The target is chemotaxis protein CheY from Thalassospira.

Target sequence: MVSIIDDDESVRSATASLLRSLGYNVRTFSEARSFLDHPERDDTTCIITDIQMPSMTGLELQQVLLAEHSQIPMIFVTGFPNEQSEKVVRRNGAKGFFAKPFQAQELIDCLEDILSRSD

Starting minibinder sequence: SEKMKKLDEYEKKAKEAMKLYKEKKDLTEEEKKKFKKYFKYLEKSLKKYKKMGEEVSFLKLAKLEFLIEQMLSFLR

Backbone model:
Amino acid sequence: MVSIIDDDESVRSATASLLRSLGYNVRTFSEARSFLDHPERDDTTCIITDIQMPSMTGLELQQVLLAEHSQIPMIFVTGFPNEQSEKVVRRNGAKGFFAKPFQAQELIDCLEDILSRSD
Amino acid sequence: SEKMKKLDEYEKKAKEAMKLYKEKKDLTEEEKKKFKKYFKYLEKSLKKYKKMGEEVSFLKLAKLEFLIEQMLSFLR
């Protein structure tokens, strides 16, 4: 299961359609808290999250999951990239960081790399 | 097919436009409006081909839709 967290409905839906077209099982969330509170969240094999979200940012989500000792790989996307944000999420174990807009193949390649290494 | 060739043309145009957008650091409001109008045109064209169903690759459509919706989100 790939979990997509993005507060932008159009981008969230397009991302889900992309991954489902490739044969992935996908669950979508408009808020980070909704992911955290999902009863089957541990079925998630990879998280794709936006950084800039209301209430709980993607960085804050990462910190919560780190505190819970989660091993779920995370890919971050952002419309407002900067070197410090990338350094922080990567230091905390992010497997990918993409500045919007980016090409679908970049995400696909990253995701296949993560999931082919089965842990 | 002629429909797949047209879709390939839209994909090429969208990728070129995204590259030009990413190469500019400071866009004027006039430039943003021009890009927004162009990606709106691409979105409308894609929706037409999406309604054609079985004659169009779902993956290719999804890749193009992914690019277009990201661009429109940023140009809002």
């Amino acid at each position: 299961m790939v979990s997509i967290i993005d507060d932008d409905e159009s981008v969230r839906s397009a991302t889900a359609s992309l991954l489902r077209s490739l044969g992935y099982n996908v669950r979508t969330f408009s808020e980070a808290r909704s992911f955290l509170d999902h009863p089957e969240r541990d079925d998630t094999t990879c998280i794709i999250t936006d950084i800039q979200m209301p209430s709980m940012t993607g960085l804050e989500l990462q910190q919560v999951l780190l505190a819970e000792h989660s091993q779920i790989p995370m890919i971050f996307v952002t419309g407002f990239p900067n070197e410090q944000s990338e350094k922080v999420v990567r230091r905390n174990g992010a497997k990918g960081f993409f500045a919007k807009p980016f090409q679908a193949q970049e995400l696909i390649d990253c995701l296949e790399d993560i999931l082919s290494r089965s842990d | 097919s002629e429909k797949m060739k047209k879709l390939d043309e839209y994909e090429k145009k969208a990728k070129e436009a995204m590259k030009l957008y990413k190469e500019k650091k400071d866009l004027t409001e006039e430039e943003k409006k021009k890009f927004k109008k162009y990606f709106k045109y691409l979105e409308k064209s894609l929706k037409k081909y999406k309604k054609m169903g079985e004659e169009v690759s779902f993956l290719k459509l999804a890749k193009l839709e992914f690019l277009i919706e990201q661009m429109l989100s940023f140009l809002r």

All structures and binding effects described here are computed predictions, not experimental measurements.

## Trial 1: positions 15, 18, 62 and 66

Together, the binder mutations Lys15His, Met18Thr, Ala62Ser and Phe66Trp sharply reduce predicted binding. In the starting design, which remains the parent sequence, Phe66 nestles among target Thr15, Leu18, Phe102 and Ala104, while Ala62 meets target Leu18, and Lys15 and Met18 reach target Gln103. The variant cannot be placed reliably. Tryptophan may be too bulky for that site, but its effect is not isolated.

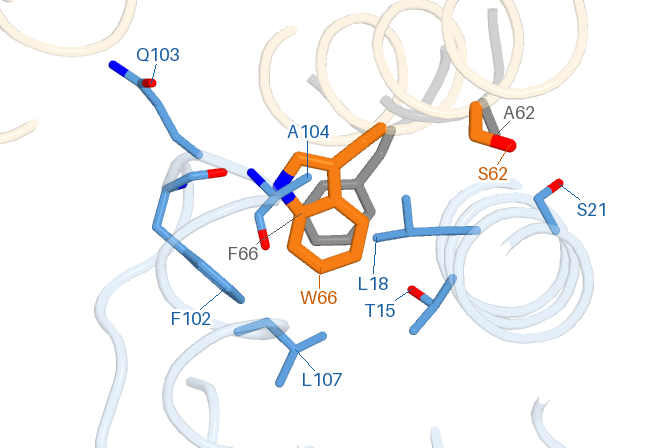
Phe66Trp and Ala62Ser overlaid on the parent pose, with old side chains gray, new ones orange, and target residues, including Leu18 and Phe102, blue. Here and below, any dashes link polar atoms that lie close in one sampled model; the text goes by what most predictions agree on, which may be fewer bonds.

## Trial 2: positions 66 and 69

The variant with Phe66His and Glu69Lys is predicted to bind far more weakly than the parent sequence. No dependable binding geometry emerges. Histidine puts a more polar ring at a largely nonpolar site, and lysine reverses the charge beside target Ser10 and Ala14. Either could account for the loss.

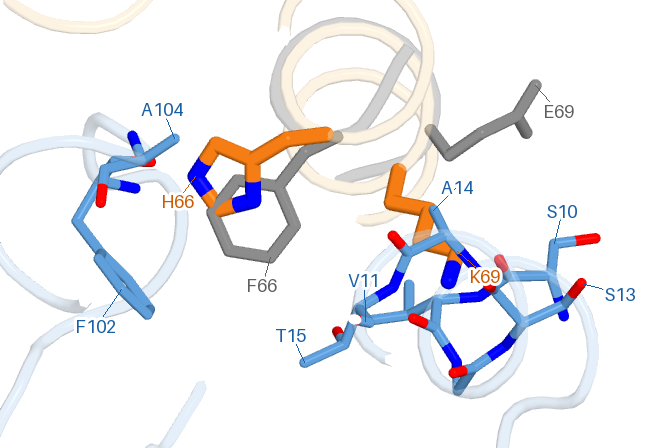
Phe66His and Glu69Lys overlaid on the parent pose, near target Ser10, Ala14, Thr15 and Phe102.

## Trial 3: positions 63 and 70

Predicted affinity with Lys63Glu and Gln70Met stays about the same, and neither mutation is kept. Position 63 loses its hydrogen bond to target Gln105, and position 70 loses its bond to the backbone of target Phe102. Added packing may compensate: Met70 lies along target Lys100, Pro101 and Phe102, and binder Phe66 now also reaches target Gln103 and Leu107.

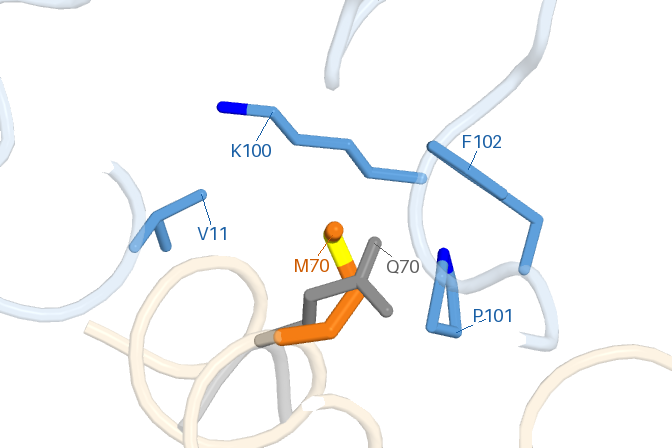
Gln70Met beside target Val11, Lys100, Pro101 and Phe102.

## Trial 4: positions 62 and 76

The variant with Ala62Asn and Arg76Tyr is expected to bind about as well as the parent sequence, which is retained. Asn62 still touches target Leu18 and adds hydrogen bonds to target Ser21 and the Ser17 backbone. Tyr76 gives up arginine's salt bridge to target Asp8 and finds no lasting partner. Gain and loss may cancel, or both may be unimportant.

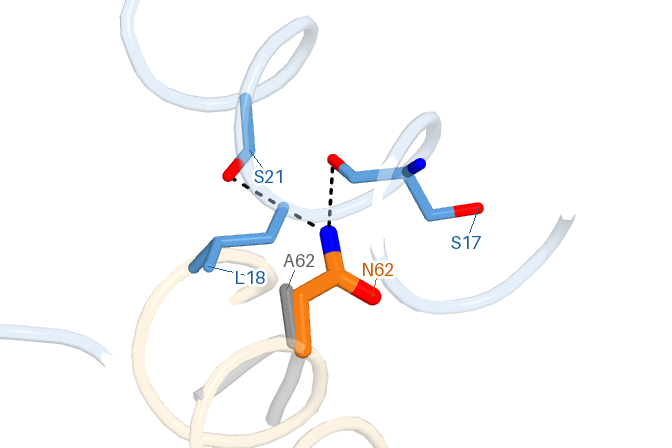
Ala62Asn beside target Ser17, Leu18 and Ser21.

## Trial 5: positions 59 and 67

Leu59Tyr with Leu67Tyr is predicted to be highly beneficial for binding, and this variant becomes the parent sequence. Tyr59 spans target Leu18 and Leu22, where leucine reached only Leu22. Position 67, previously unengaged, now rests against target Gln103 and Ala104 and hydrogen bonds to the Ala104 backbone. Nearby, binder Phe35 and Tyr38 take over from Met18 and Lys22 at target Pro101. The longer tyrosines plausibly bridge gaps that leucine cannot, though their separate contributions are unknown.

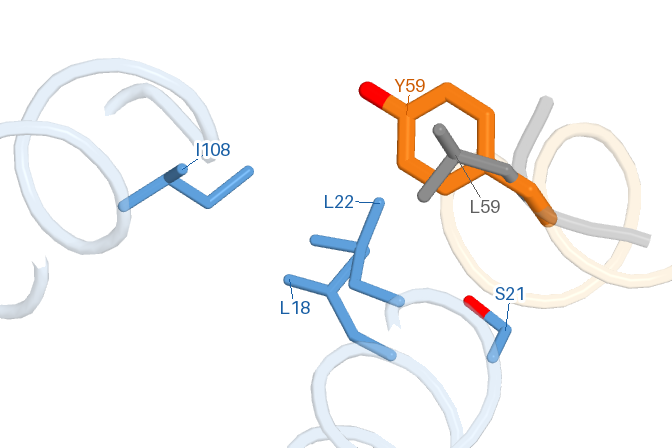
Leu59Tyr near target Leu18, Ser21, Leu22 and Ile108.

## Trial 6: positions 65 and 70

When Glu65Leu and Gln70Met go into the binder, predicted affinity falls. Leu65 touches target Ala14 just as glutamate did. Met70 stays against target Pro101 and Phe102 but lacks the amide that bonds to the Phe102 backbone. That loss may matter here, but Gln70Met is tolerated in trial 3, so the surrounding sequence or Glu65Leu probably plays a part.

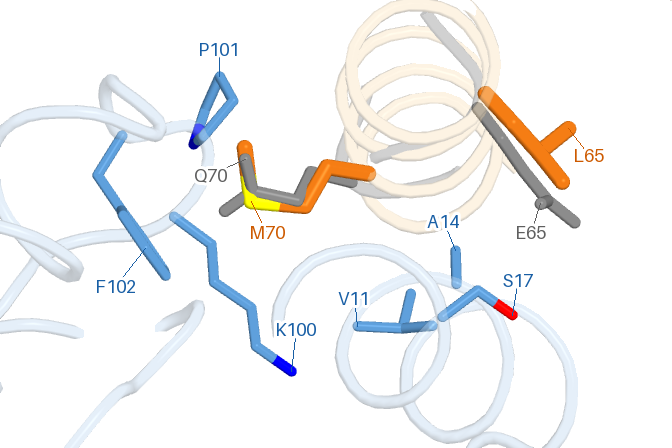
Gln70Met and Glu65Leu near target Ala14, Pro101 and Phe102.

## Trial 7: positions 63, 67, 69 and 74

What Lys63Met, Tyr67Arg, Glu69Arg and Phe74Trp do is greatly reduce modelled binding. Arg67 hydrogen bonds to target Gln103 but loses tyrosine's bond to the Ala104 backbone, and binder Phe35 and Tyr38 leave target Pro101. Met63 adds contact with target Leu18, Arg69 adds target Val11, and Trp74 stays on Pro101. The extra packing apparently cannot offset the lost bonds or the charge reversal at 69.

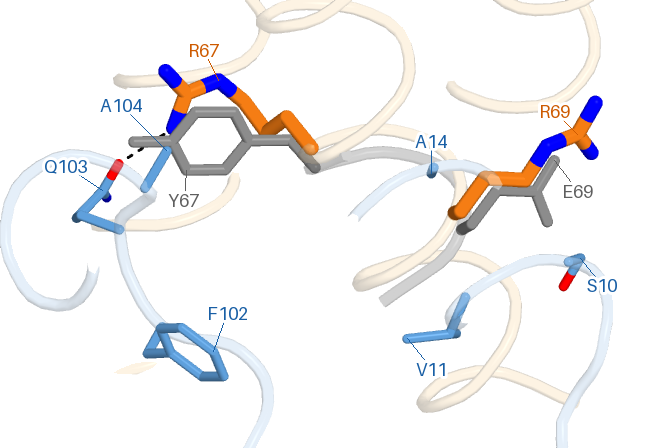
Glu69Arg and Tyr67Arg near target Ser10, Ala14, Gln103 and Ala104.

## Trial 8: positions 38, 67, 70 and 73

Against the parent sequence, the variant with Tyr38Phe, Tyr67Thr, Gln70Ile and Ser73His is computed to bind more weakly. The first three mutations remove hydrogen bonds to the target backbone at Pro101, Ala104 and Phe102, respectively. The binder shifts, with Phe38 and Thr67 out of steady contact. His73 keeps a bond to target Asp8 and gains another to Ser10, seemingly a poor exchange for that hold on the backbone.

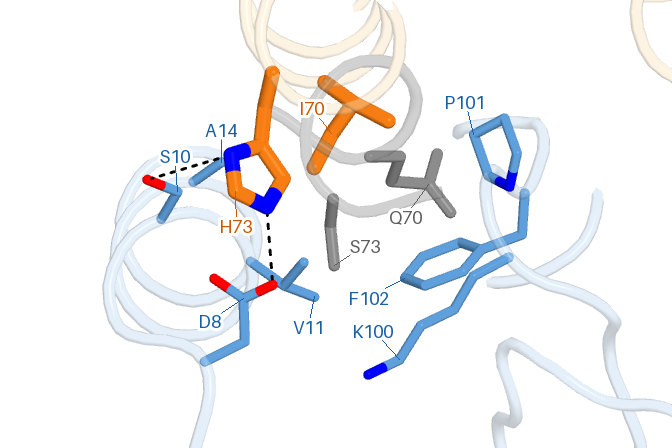
Gln70Ile and Ser73His near target Asp8, Ser10, Val11 and Pro101.

## Trial 9: positions 63, 65, 69 and 74

With Lys63Asp, Glu65Lys, Glu69Lys and Phe74Tyr, predicted affinity drops steeply. In the parent sequence, Lys63 meets target Ala104, both glutamates meet target Ala14, and Phe74 meets target Pro101. The variant's placement is too uncertain to assign new contacts. As in trials 2 and 7, a positive charge at 69 accompanies a large loss, making it a suspect.

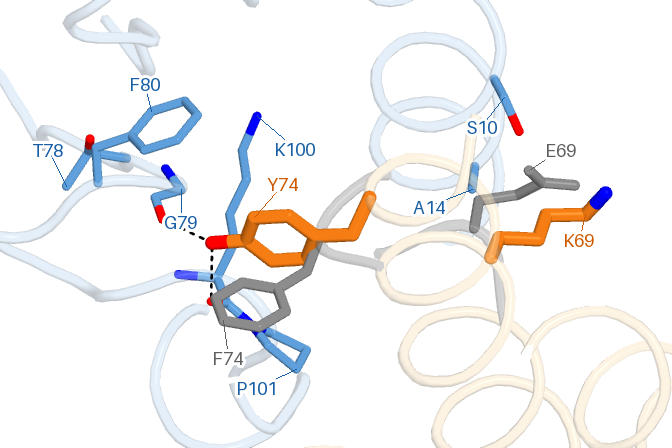
Glu69Lys and Phe74Tyr with target Ser10, Ala14, Gly79 and Pro101.

## Trial 10: positions 59, 67, 70 and 73

The variant with Tyr59Asn, Tyr67Ser, Gln70Val and Ser73Asn is expected to bind much less tightly than the parent sequence. Asn59 trades packing against target Leu18 and Leu22 for a hydrogen bond to Ser21. Ser67 disengages, and Val70 cannot bond to the target Phe102 backbone. Although Asn73 bonds to target Asp8 and Lys100, these polar contacts seem unable to replace what the longer side chains supply.

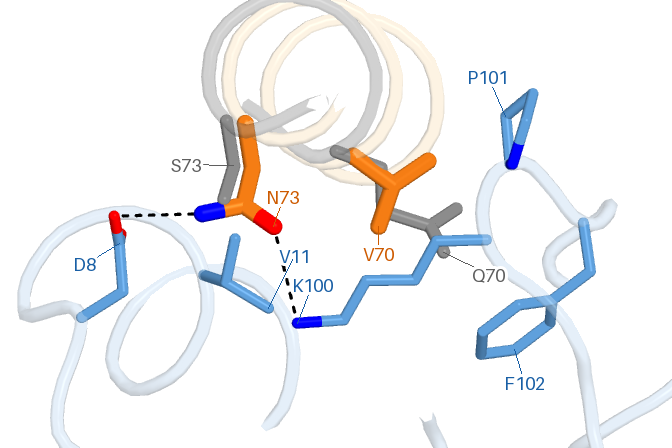
Gln70Val and Ser73Asn near target Asp8, Val11, Lys100 and Pro101.

## Trial 11: positions 52, 58, 64 and 74

Met52Glu, Phe58Glu, Leu64Val and Phe74Leu are jointly predicted to benefit binding, and all four enter the parent sequence. Leu74 fits against target Gly79, Lys100 and Pro101, where phenylalanine met only Pro101. Binder Lys34 and Tyr38 gain hydrogen bonds to the target backbone at Ala99 and Gln103, respectively, while Ser73 loses its bond to target Asp8. Positions 52 and 64 have no steady target contact, and 58 only grazes target Ser21. A better fit at 74 is thus plausible, but the other mutations could act indirectly.

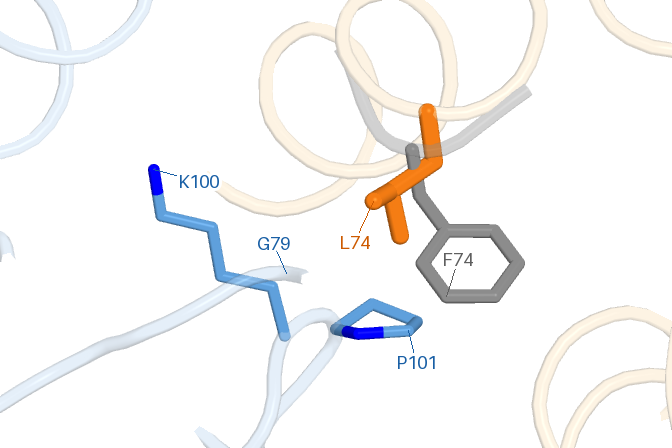
Phe74Leu beside target Gly79, Lys100 and Pro101.

## Trial 12: positions 10 and 45

When Tyr10Phe and Ser45Thr are introduced into the binder, computed affinity falls. Neither position engages the target before or after, so direct contacts do not explain the result. Binder Lys34 does lose its bond to the target Ala99 backbone, which might reflect a small change in how the binder's helices sit together.

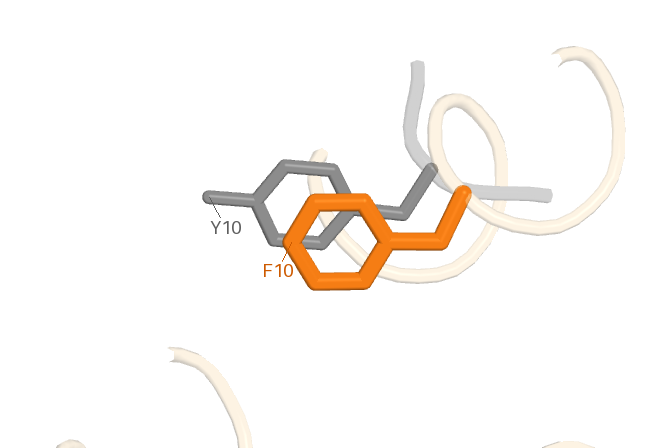
Tyr10Phe in the binder, with no target residue close enough to draw.

## Trial 13: positions 58, 59, 67 and 70

The net effect of Glu58Asp, Tyr59Leu, Tyr67Leu and Gln70Asn is to reduce predicted binding. Leu59 retains target Leu22 but loses Leu18 and Ile108, while Asp58 and Leu67 make no lasting contact. The shorter Asn70 bonds to target Lys100 instead of the Phe102 backbone. Reverting both tyrosines probably contributes, in agreement with trial 5.

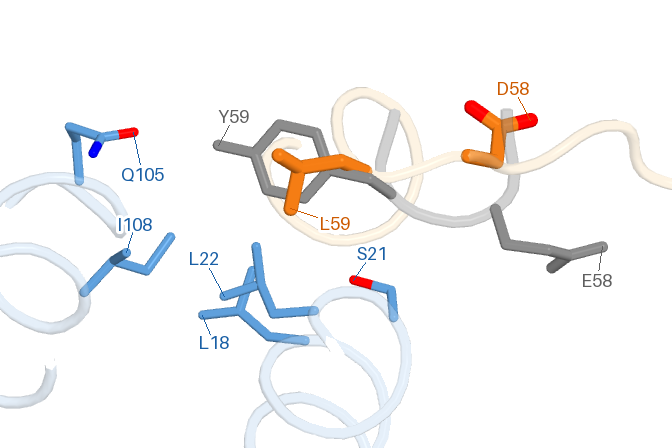
Tyr59Leu and Glu58Asp near target Leu18, Ser21, Leu22 and Ile108.

## Trial 14: positions 58, 66, 67 and 70

Compared with the parent sequence, the variant with Glu58Ser, Phe66Met, Tyr67Met and Gln70Phe has far weaker modelled binding. Met66 keeps target Leu18 and Ala104 and adds Ala14, but loses Thr15 and Phe102, suggesting that a flexible chain fills this site less well than a flat ring. Met67 and Phe70 both forfeit hydrogen bonds to the target backbone. Position 58 still just brushes target Ser21.

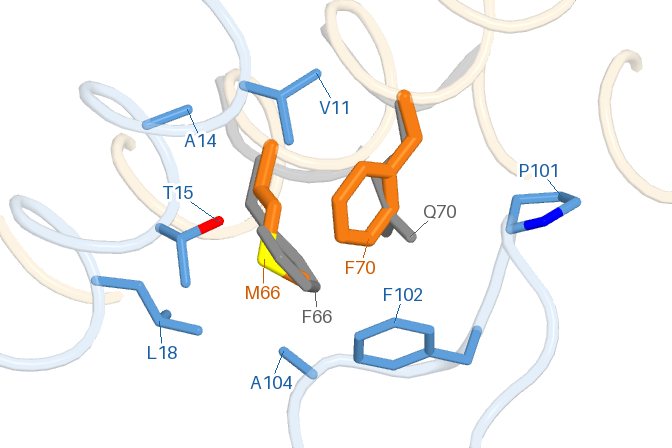
Phe66Met and Gln70Phe near target Thr15, Leu18, Pro101 and Phe102.

## Trial 15: positions 59, 67, 70 and 74

Predicted affinity for the variant with Tyr59Leu, Tyr67Trp, Gln70Val and Leu74Asp goes down sharply. No trustworthy arrangement of the complex is found. The mutations replace the side chains that bond to the target backbone at Phe102 and Ala104, and put a charge where leucine covered target Gly79, Lys100 and Pro101. Stripping water from an aspartate there could be costly.

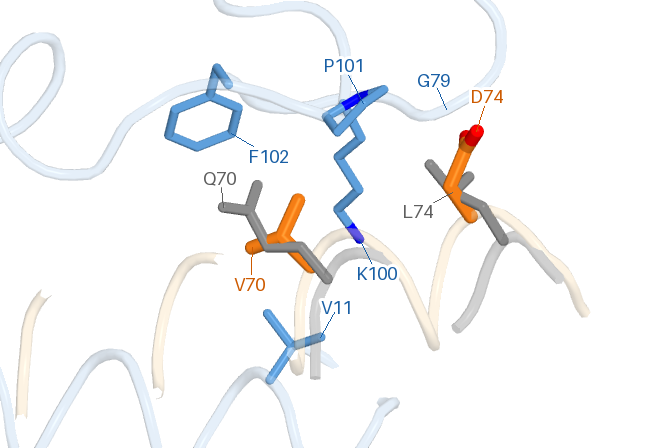
Gln70Val and Leu74Asp with target Gly79, Lys100, Pro101 and Phe102.

## Trial 16: positions 58, 65, 71 and 74

With Glu58Lys, Glu65Arg, Met71Thr and Leu74Phe, the binder is expected to hold the target much less tightly. Thr71 only skims target Pro101, which methionine rested against, and Phe74 misses target Lys100. Binder Lys34 and Tyr38 lose their bonds to the target backbone at Ala99 and Pro101. Arg65 gains a bond to target Ser13, while Lys58 stays marginal. Looser packing, added positive charge or both may be responsible.

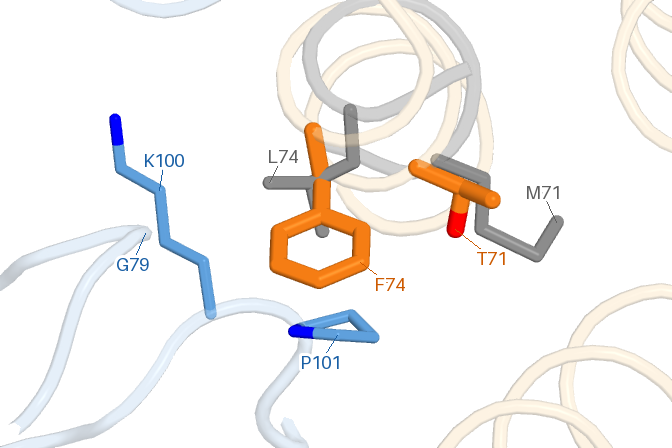
Leu74Phe and Met71Thr beside target Gly79, Lys100 and Pro101.

## Trial 17: positions 59, 63, 65 and 66

The combination of Tyr59His, Lys63Arg, Glu65Arg and Phe66Pro is predicted to be very detrimental to binding. The variant settles into no clear position, so new contacts are unknown. Proline removes the aromatic ring that sat among target Thr15, Leu18, Phe102 and Ala104. Lacking a backbone NH, it may also distort the binder's third helix, which carries most of the interface.

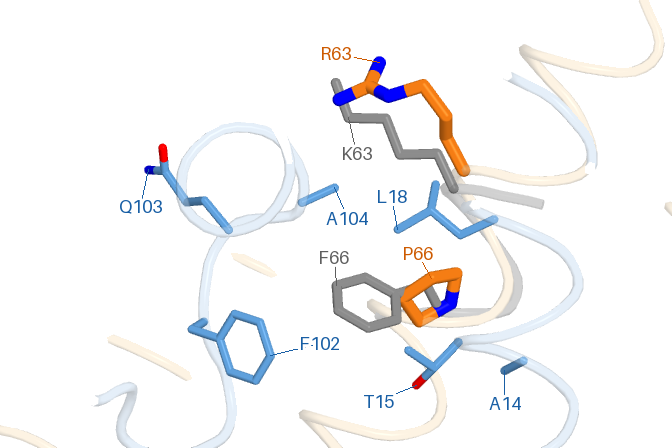
Phe66Pro and Lys63Arg overlaid on the parent pose, near target Thr15, Leu18, Phe102 and Ala104.

## What the predictions favor

The best design comes from trial 11 and is predicted to bind far better than the start, with a confidently modelled interface. It carries Met52Glu, Phe58Glu, Leu59Tyr, Leu64Val, Leu67Tyr and Phe74Leu.

Final sequence: SEKMKKLDEYEKKAKEAMKLYKEKKDLTEEEKKKFKKYFKYLEKSLKKYKKEGEEVSEYKLAKVEFYIEQMLSLLR

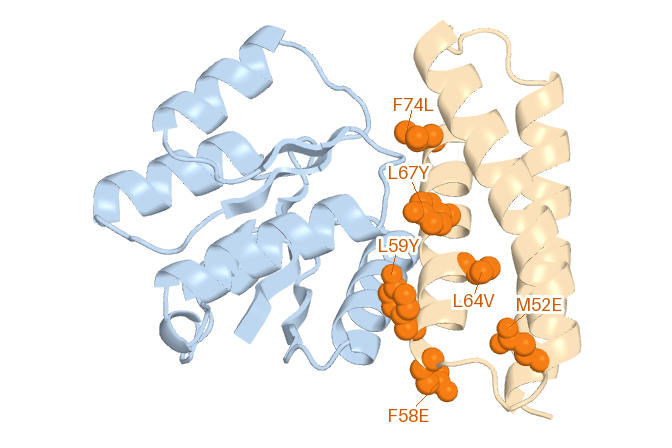
The whole final complex, with the target pale blue, the binder pale orange, and side chains that differ from the start as orange spheres.

The predictions favor a binder helix that covers the target's nonpolar surface. That means phenylalanine at 66 between target Leu18 and Phe102, tyrosine at 59 across target Leu18, Leu22 and Ile108, and nonpolar side chains such as Met71 and Leu74 around target Pro101. They also favor side chains able to hydrogen bond to the target backbone from Ala99 to Ala104, supplied here by binder Lys34, Tyr38, Tyr67 and Gln70.

They disfavor variants that replace Phe66, give up the tyrosines at 59 and 67, turn Glu65 or Glu69 positive, or put aspartate at 74. Because every trial combines mutations, these preferences are inferences. New hydrogen bonds at the edge of the site appear to be a poor substitute for the central packing and the grip on the target backbone.